# Reshaping a minibinder against a pirin family protein

A phenylalanine anchored this site, pairing its backbone with one binder strand while offering its ring to a binder helix. It belonged to a pirin family protein from Hyphomicrobiales, possibly represented here by a single domain.

Target sequence: MHPHKDDEILTYMRGGEMLHRDTVGNEKKLDKTRFMMMTAGHHFQHEELMLGETPVRALQIFLRPYAQNLEPMVQFHDFVDEFSDDSWRLIAGPRKAPLTVRSDVWVFDVRLSAGTTLRLPTADNSGLACLLFVFKGKIRFGNETVSDGESVFVTSFEQHPTALTETDIVLFSFDTDVQVFRGGMFSGNQKRGR

Starting minibinder, 83 residues: SSVVKLLNFKEEIDDDDDESISAVLERLRDRLRRSFSSSSDSSSAARFLEKVSLRLDGIAQIESDGGGKARYTFFNFGLSSRR

Predicted structure:
């Protein structure tokens, strides 16, 4: 096992099975309906093992926490459905979310039917922006065509994506007015003189 | 424009038989963090992407073939829009 430091890590499953083990005694299988949020730190080690005969299809999403040295935590959530068809599903967020991330980031997913245009998730204030990642499929968004492994950055919510084919999307919503952790190993927006 | 398609920096690594998923991901995350810290673009789009990358360090896509081998594809968003 190898330590992970200063990250909130979301394990997002789309196929196969993984076994999670850690140094606080969790041993849990992940699959298309059981996701995990893990806060790694100096005192916490973990491993994920691929199980079985079914090919694994997953993302590990590394989110910056709002503070250094947060208490290690592992969360599991069982979603009722494998997909959220044509409607945004909240996966993780700082409050009132299936998985809690200790950062000012909301994570949503959706499976869009071909031909569907879906409004971006409504924000409570004007300081939000989105990063939309296409896991599989193809969309039109403004003048852009976006397919597997590509992403778009969105700063206003006047335009909305339209699926050209059945498309699986992961979307990250950020509050751009909130200070992000800048200490320790990662200095953030501060620039070093040359 | 309010919708900007990003260039994703991608790195692919095959699983080493002796390495865990966590070890591979930590090694590649460290490469991404070193790459990210060298950016100094001052445009408003670059500054905004810098704030986003401070909250999203990266995405590792994991794919296996069912035979125990895995392929990792890493996506880095902090440096892609202006470089």
């Amino acid at each position: 096992m190898h330590p992970h430091k200063d990250d909130e890590i979301l394990t997002y499953m789309r196929g196969g099975e993984m076994l999670h083990r850690d140094t606080v005694g969790n041993e849990k299988k992940l699959d298309k309906t059981r996701f995990m949020m893990m806060t790694a730190g100096h005192h916490f080690q973990h491993e994920e093992l691929m199980l079985g005969e079914t090919p694994v299809r997953a993302l590990q999403i590394f989110l910056r926490p709002y503070a250094q040295n947060l208490e290690p935590m592992v969360q599991f959530h069982d979603f009722v459905d494998e997909f959220s068809d044509d409607s945004w599903r909240l996966i993780a967020g700082p409050r009132k979310a299936p998985l809690t991330v200790r950062s000012d980031v909301w994570v949503f997913d959706v499976r869009l039917s071909a031909g569907t245009t879906l409004r971006l998730p409504t924000a409570d204030n004007s300081g939000l922006a989105c990063l939309l990642f296409v896991f599989k499929g193809k969309i039109r968004f403004g003048n852009e065509t976006v397919s597997d492994g590509e992403s778009v950055f969105v700063t206003s919510f006047e335009q909305h994506p339209t699926a050209l084919t059945e498309t699986d999307i992961v979307l990250f919503s950020f509050d751009t007015d909130v200070q992000v952790f800048r200490g320790g190993m990662f200095s953030g927006n501060q620039k070093r003189g040359r | 424009s309010s919708v900007v398609k990003l260039l994703n920096f991608k790195e692919e690594i095959d699983d080493d038989d002796d390495e865990s998923i966590s070890a591979v991901l930590e090694r590649l995350r460290d490469r991404l963090r070193r790459s990210f810290s060298s950016s100094s673009d001052s445009s408003s789009a670059a500054r905004f992407l810098e704030k986003v990358s401070l909250r999203l360090d990266g995405i590792a896509q994991i794919e296996s073939d069912g035979g125990g081998k895995a392929r990792y594809t890493f996506f880095n968003f902090g440096l892609s829009s202006r470089r």

That phenylalanine was F153. The binder's first strand ran along target S151 to T155, its third strand paired with target V56 to F62, and its second helix lay against target F153 and F174. All structures and outcomes here were computed, and no binding was tested experimentally. Each candidate carried substitutions in the binder and was compared with the working design, the best up to that point.

## L to E at position 54, R to K at position 55

This candidate ranked better and became the working design. On the second helix, L54 had rested on target V180 and F186, whereas glutamate only grazed target R64. Lysine kept the arginine's links to target R64, F174 and D175, lost V178 and V180, and reached V105. An acid may suit these arginine-bearing surroundings, but neither substitution could be credited alone.

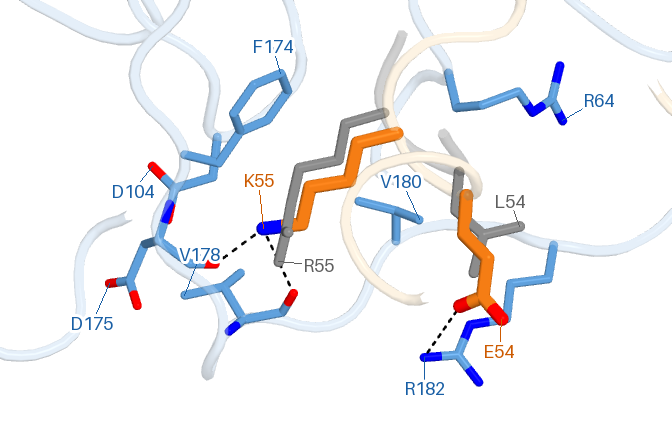
The substitutions at 54 and 55 near target R64, F174 and V180, with old side chains gray, new ones orange and target residues blue. In every panel, a dashed line is a polar contact in that particular model; the text goes by what most predictions agree on, which may be fewer bonds.

## K to Q at position 51, E to S at position 54

Computed binding went down. Before and after, these helix positions only brushed target T176 and R64, respectively. Both lost a charge, but their contacts offered no explanation.

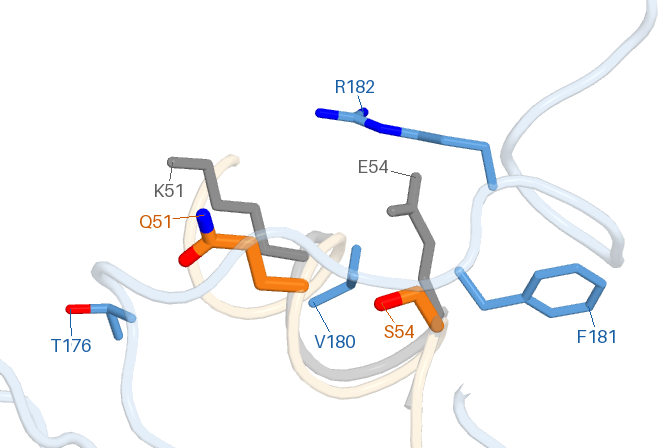
Q replacing K51 and S replacing E54, near target T176 and R182.

## R to L at position 29, A to V at position 60

The pair was expected to hurt. Leucine removed a first-helix positive charge from beside target K5 and R64 and settled on target F62. Valine kept the third strand's backbone bond to target Q60 and also touched F62. The apparent relief of repulsion and added packing did not pay off.

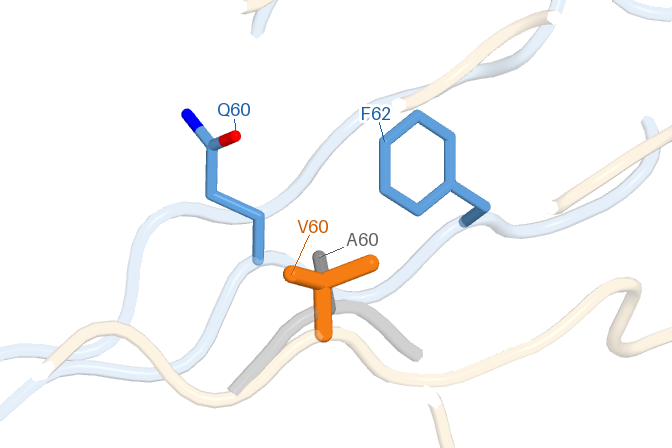
V replacing A60, beside target Q60 and F62.

## L to M at positions 6 and 56

With methionine in both loops, the candidate was predicted to bind worse. M6 kept the leucine's contacts and added target L131, while M56 traded target F174 for L131 and F172. Leucine, branched and less flexible, may fit this hydrophobic surface more snugly.

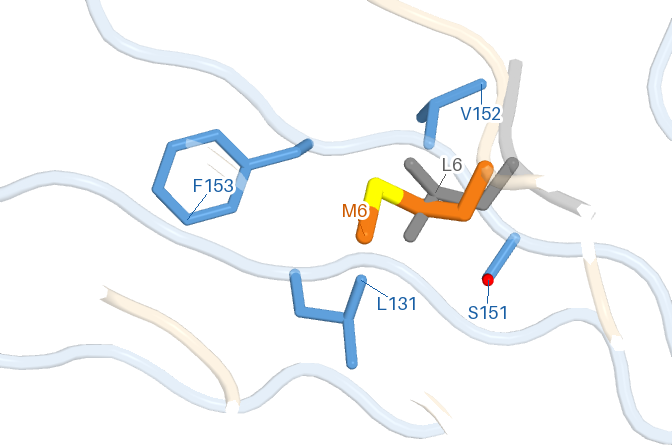
M replacing L6, against target L131, S151, V152 and F153.

## D to N at position 15, S to L at position 64

This candidate ranked worse. Loop position 15 had no lasting target contact in either form. On the third strand, leucine gained packing on target M50 and V56 but lost the serine hydroxyl's bond to the V56 backbone, along with a bond to target R57. Those polar links probably mattered more.

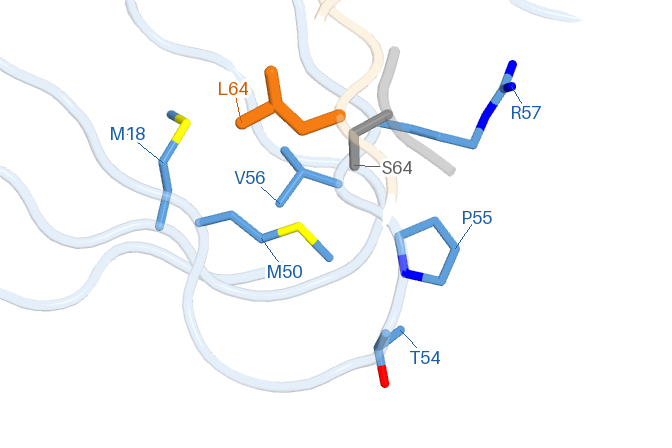
L replacing S64, near target M50, V56 and R57.

## E to D at position 54, I to V at position 62

Computed binding barely moved, and the working design stood. Aspartate formed a salt bridge with target R182, where glutamate had merely skimmed R64. Valine preserved the third strand's contacts with target A58 and Q60 and added M50, consistent with both changes being conservative.

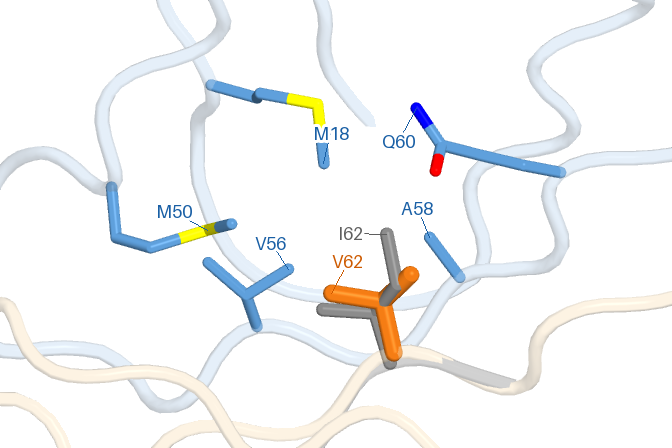
V replacing I62, among target M50, A58 and Q60.

## K to Y at position 55, D to P at position 57

The candidate ranked about level and was not kept. Tyrosine lay on target V105 and F174 as lysine had, bonding to the backbone of V178 instead of D175. Proline still touched target F62 and R64, but lost the backbone bond to the former and the salt bridge to the latter. It also removed an acid from beside target D7, so gains and losses may have cancelled.

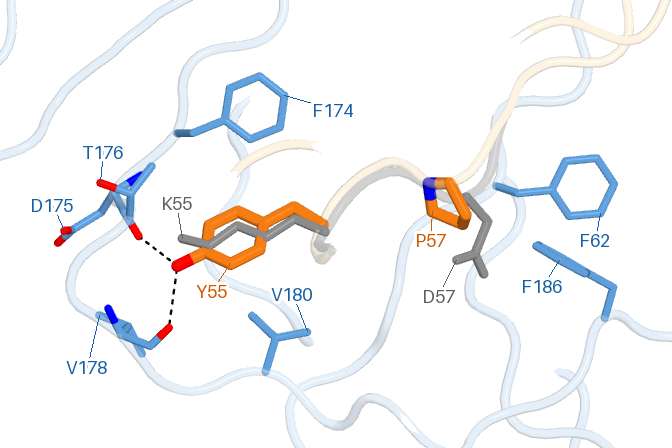
Y replacing K55 and P replacing D57, near target F62, F174 and V178.

## V to I at position 52, F to I at position 75

Predicted binding was essentially unchanged, so neither was retained. On the second helix, I52 added target T176 to the valine's contacts with F153 and F174. On the fourth strand, I75 met target F133 as phenylalanine had, suggesting that a ring was dispensable there.

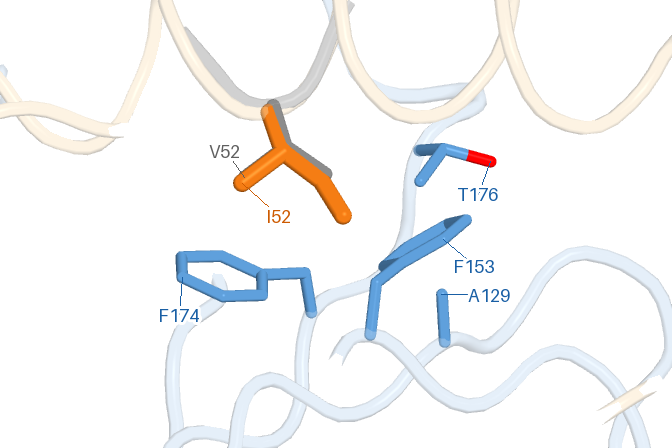
I replacing V52, against target F153, F174 and T176.

## I to L at position 21, K to R at position 55

These substitutions were expected to hurt. Leucine lost the first-helix isoleucine's contact with target F62. The restored arginine formed a salt bridge with target D104 but gave up V105 and the D175 backbone. Either change could have been responsible.

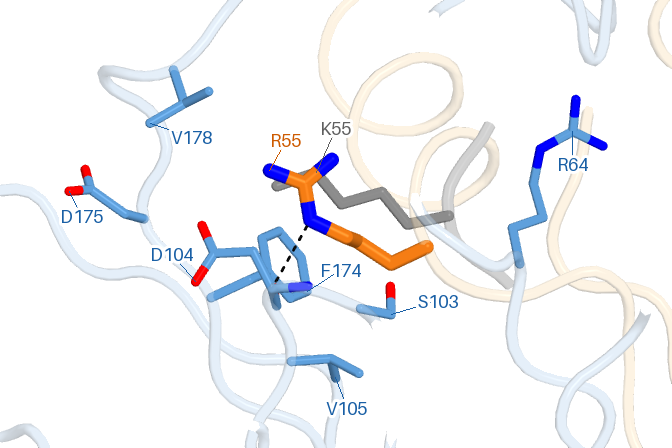
R replacing K55, near target D104, V105 and D175.

## S to I at position 22, L to F at position 49

Computed binding fell. Position 22, on the first helix, held no stable target contact either way. L49 had packed from the second helix onto target F153, which phenylalanine hardly reached, perhaps because its rigid ring fitted the space poorly.

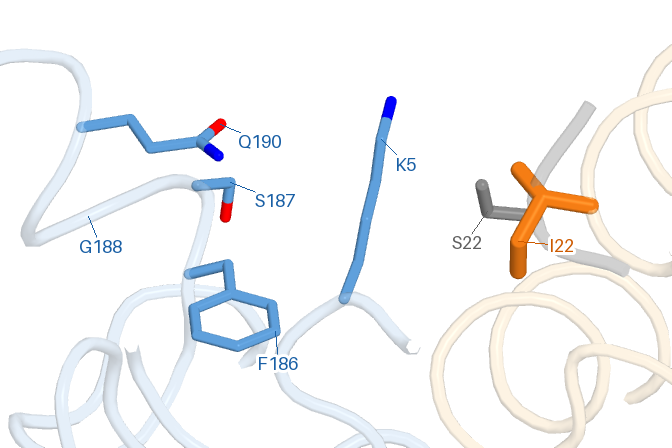
I replacing S22, near target F186, S187 and G188.

## D to N at position 18, K to R at position 55

The candidate was predicted to bind worse. Loop position 18 stayed free of persistent target contacts, while arginine again left target V105 and D175 for D104. This second decline with arginine suggested that lysine fitted better, although neither candidate isolated it.

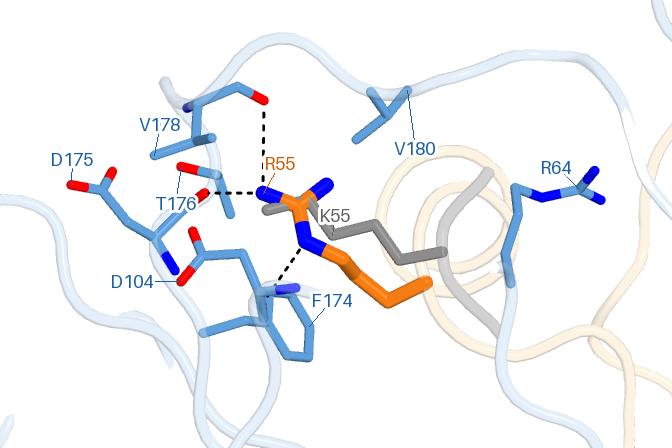
R replacing K55, near target D104, F174 and D175.

## D to N at position 18, A to L at position 45

This pair made no real difference to the ranking and was set aside. N18 again had no lasting partner, while leucine, on the second helix, turned alanine's glancing contact with target F153 into proper packing. Unless leucine masked a cost, N18 was harmless, further implicating R55 in the previous candidate.

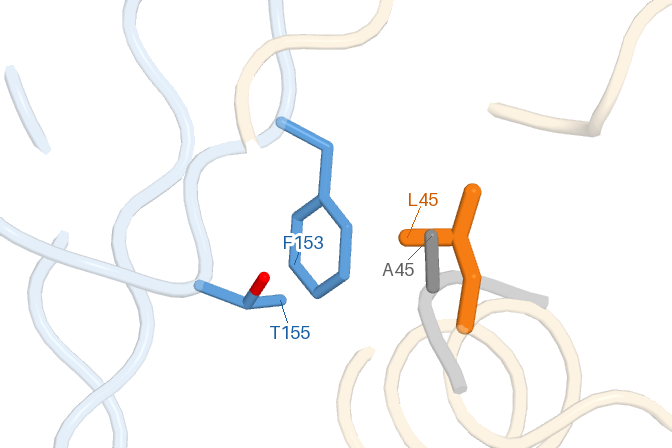
L replacing A45, beside target F153 and T155.

## D to Y at position 15, G to V at position 68

The candidate ranked worse. Both were peripheral loop positions: tyrosine brushed target E48 where aspartate had no regular partner, and valine, like glycine, scarcely met target M50. Binder V3, K5 and L6 all lost contact with target V152, though the link to these substitutions was unclear.

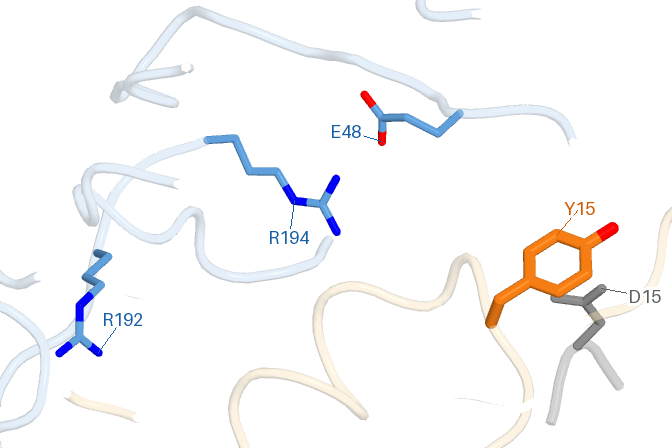
Y replacing D15, near target E48, R192 and R194.

## K to Q at position 5, E to S at position 54

Computed binding went down. On the first strand, glutamine kept contact with target E144 and V152 but lost lysine's salt bridge to E150 and its bond to the T145 backbone. That acidic patch plausibly wanted a positive charge. Serine, now touching target V180, had appeared in an earlier decline and may have contributed.

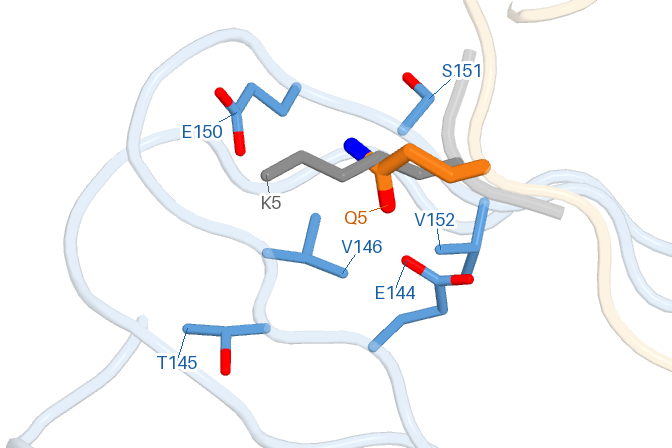
Q replacing K5, near target E144, T145 and E150.

## V to Y at position 4, D to E at position 57

This candidate was predicted to bind better and became the working design. Tyrosine kept the first strand's backbone bond to target F153 and added side-chain packing on it. The longer glutamate retained aspartate's bond to target F62 and salt bridge to R64 while reaching F186, though it remained near target D7. Both extended the packing without sacrificing existing bonds, and either could explain the gain.

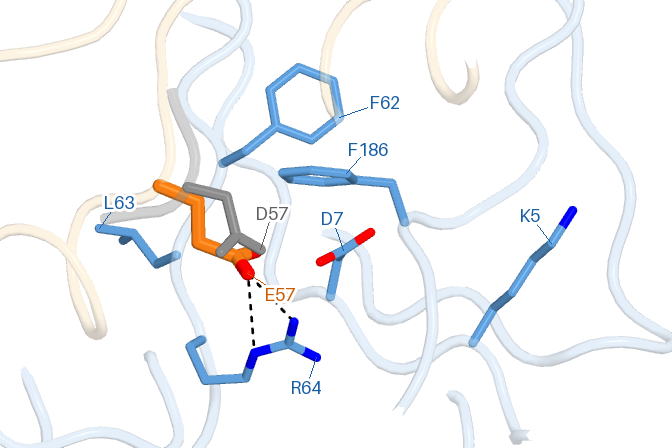
E replacing D57, among target D7, F62, R64 and F186.

## D to S at position 17, F to Y at position 75

The pair was expected to hurt. Serine lost the bond from the binder's loop backbone to target K191. Tyrosine stayed on target F133 and added G149, but its hydroxyl may have been unwelcome at a spot that had accepted phenylalanine and isoleucine.

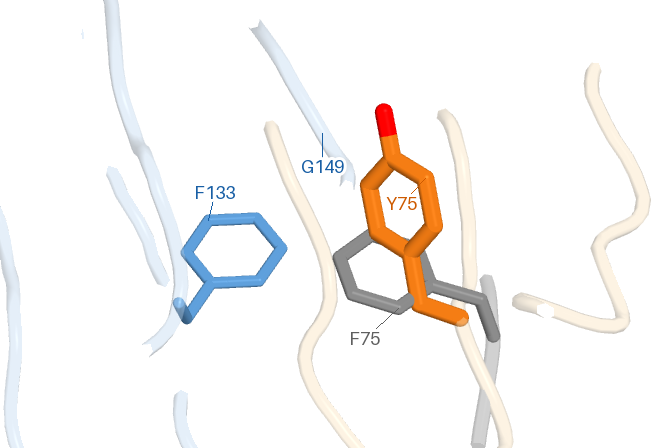
Y replacing F75, beside target F133 and G149.

## S to G at position 1, V to N at position 3

Computed binding dropped sharply, and the pose shifted. Glycine lost only a faint contact with target Q159. V3 had nestled against target F141, V152 and Q159, whereas asparagine moved to T155 and S156, and binder S2 lost its hydrogen bonds. Removing a hydrophobic anchor probably pulled the first strand out of register.

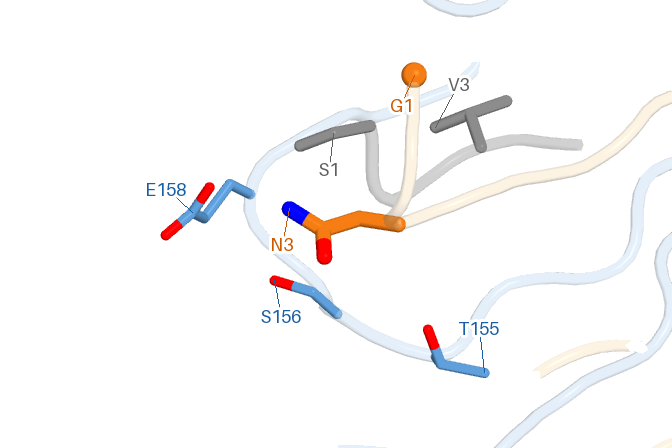
G replacing S1 and N replacing V3 near target T155 and S156, with the old binder laid onto the new pose.

## L to G at position 49, I to T at position 62

This candidate ranked far worse. Glycine abandoned target F153 and may have loosened the second helix. Threonine kept the backbone bond to target A58, but of isoleucine's packing partners, target M18, M50, A58 and Q60, only M18 remained. Since the similarly sized valine had been tolerated, polarity was a plausible problem at 62.

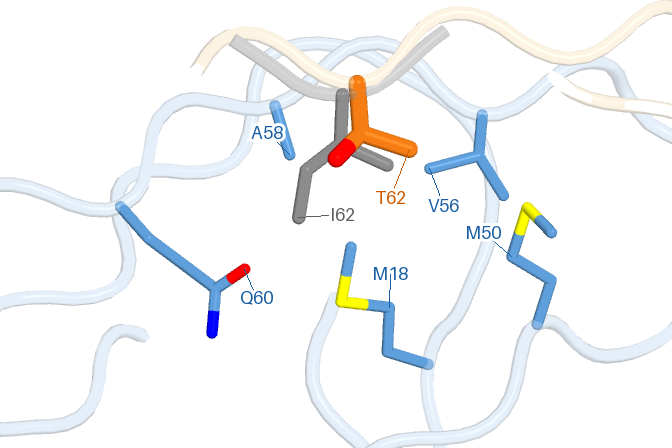
T replacing I62, among target M18, M50, A58 and Q60.

## The final design and what the target wants

The best design combined V to Y at position 4, L to E at position 54, R to K at position 55 and D to E at position 57. It ranked far better than the start, with a confidently predicted interface in which binder E54 formed a salt bridge with target R182.

Final sequence: SSVYKLLNFKEEIDDDDDESISAVLERLRDRLRRSFSSSSDSSSAARFLEKVSEKLEGIAQIESDGGGKARYTFFNFGLSSRR

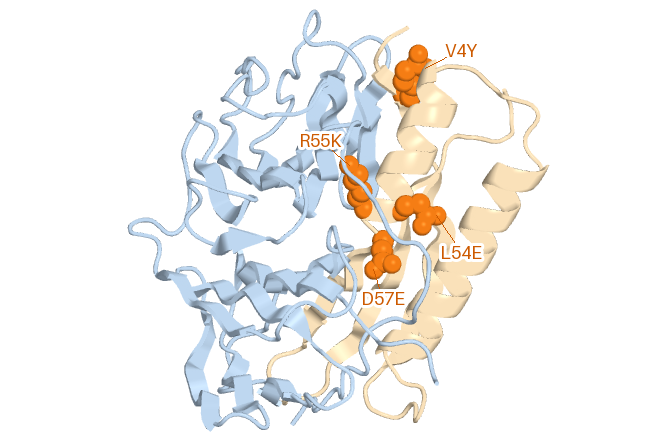
The final complex, with the target pale blue, the binder pale orange and side chains that differ from the start as orange spheres.

The predictions favored a binder paired along both target strand edges and secured by hydrophobic side chains: valine at 3 against target F141 and V152, leucines at 6 and 49 with tyrosine at 4 around target F153, leucine at 56 by target F174, and isoleucine or valine at 62 by target M50. Around that core, they favored lysine at 5 for target E150, an acid at 54 near R182, glutamate at 57 for R64, and serine at 64 for the V56 backbone. Lysine looked preferable to arginine at 55, with tyrosine apparently tolerated.

Because the substitutions came in pairs, these preferences remained inferences. The predictions argued most strongly against polar residues at 3 and 62 and against removing the side chain at 49, and extra hydrophobic contact alone often brought no computed gain.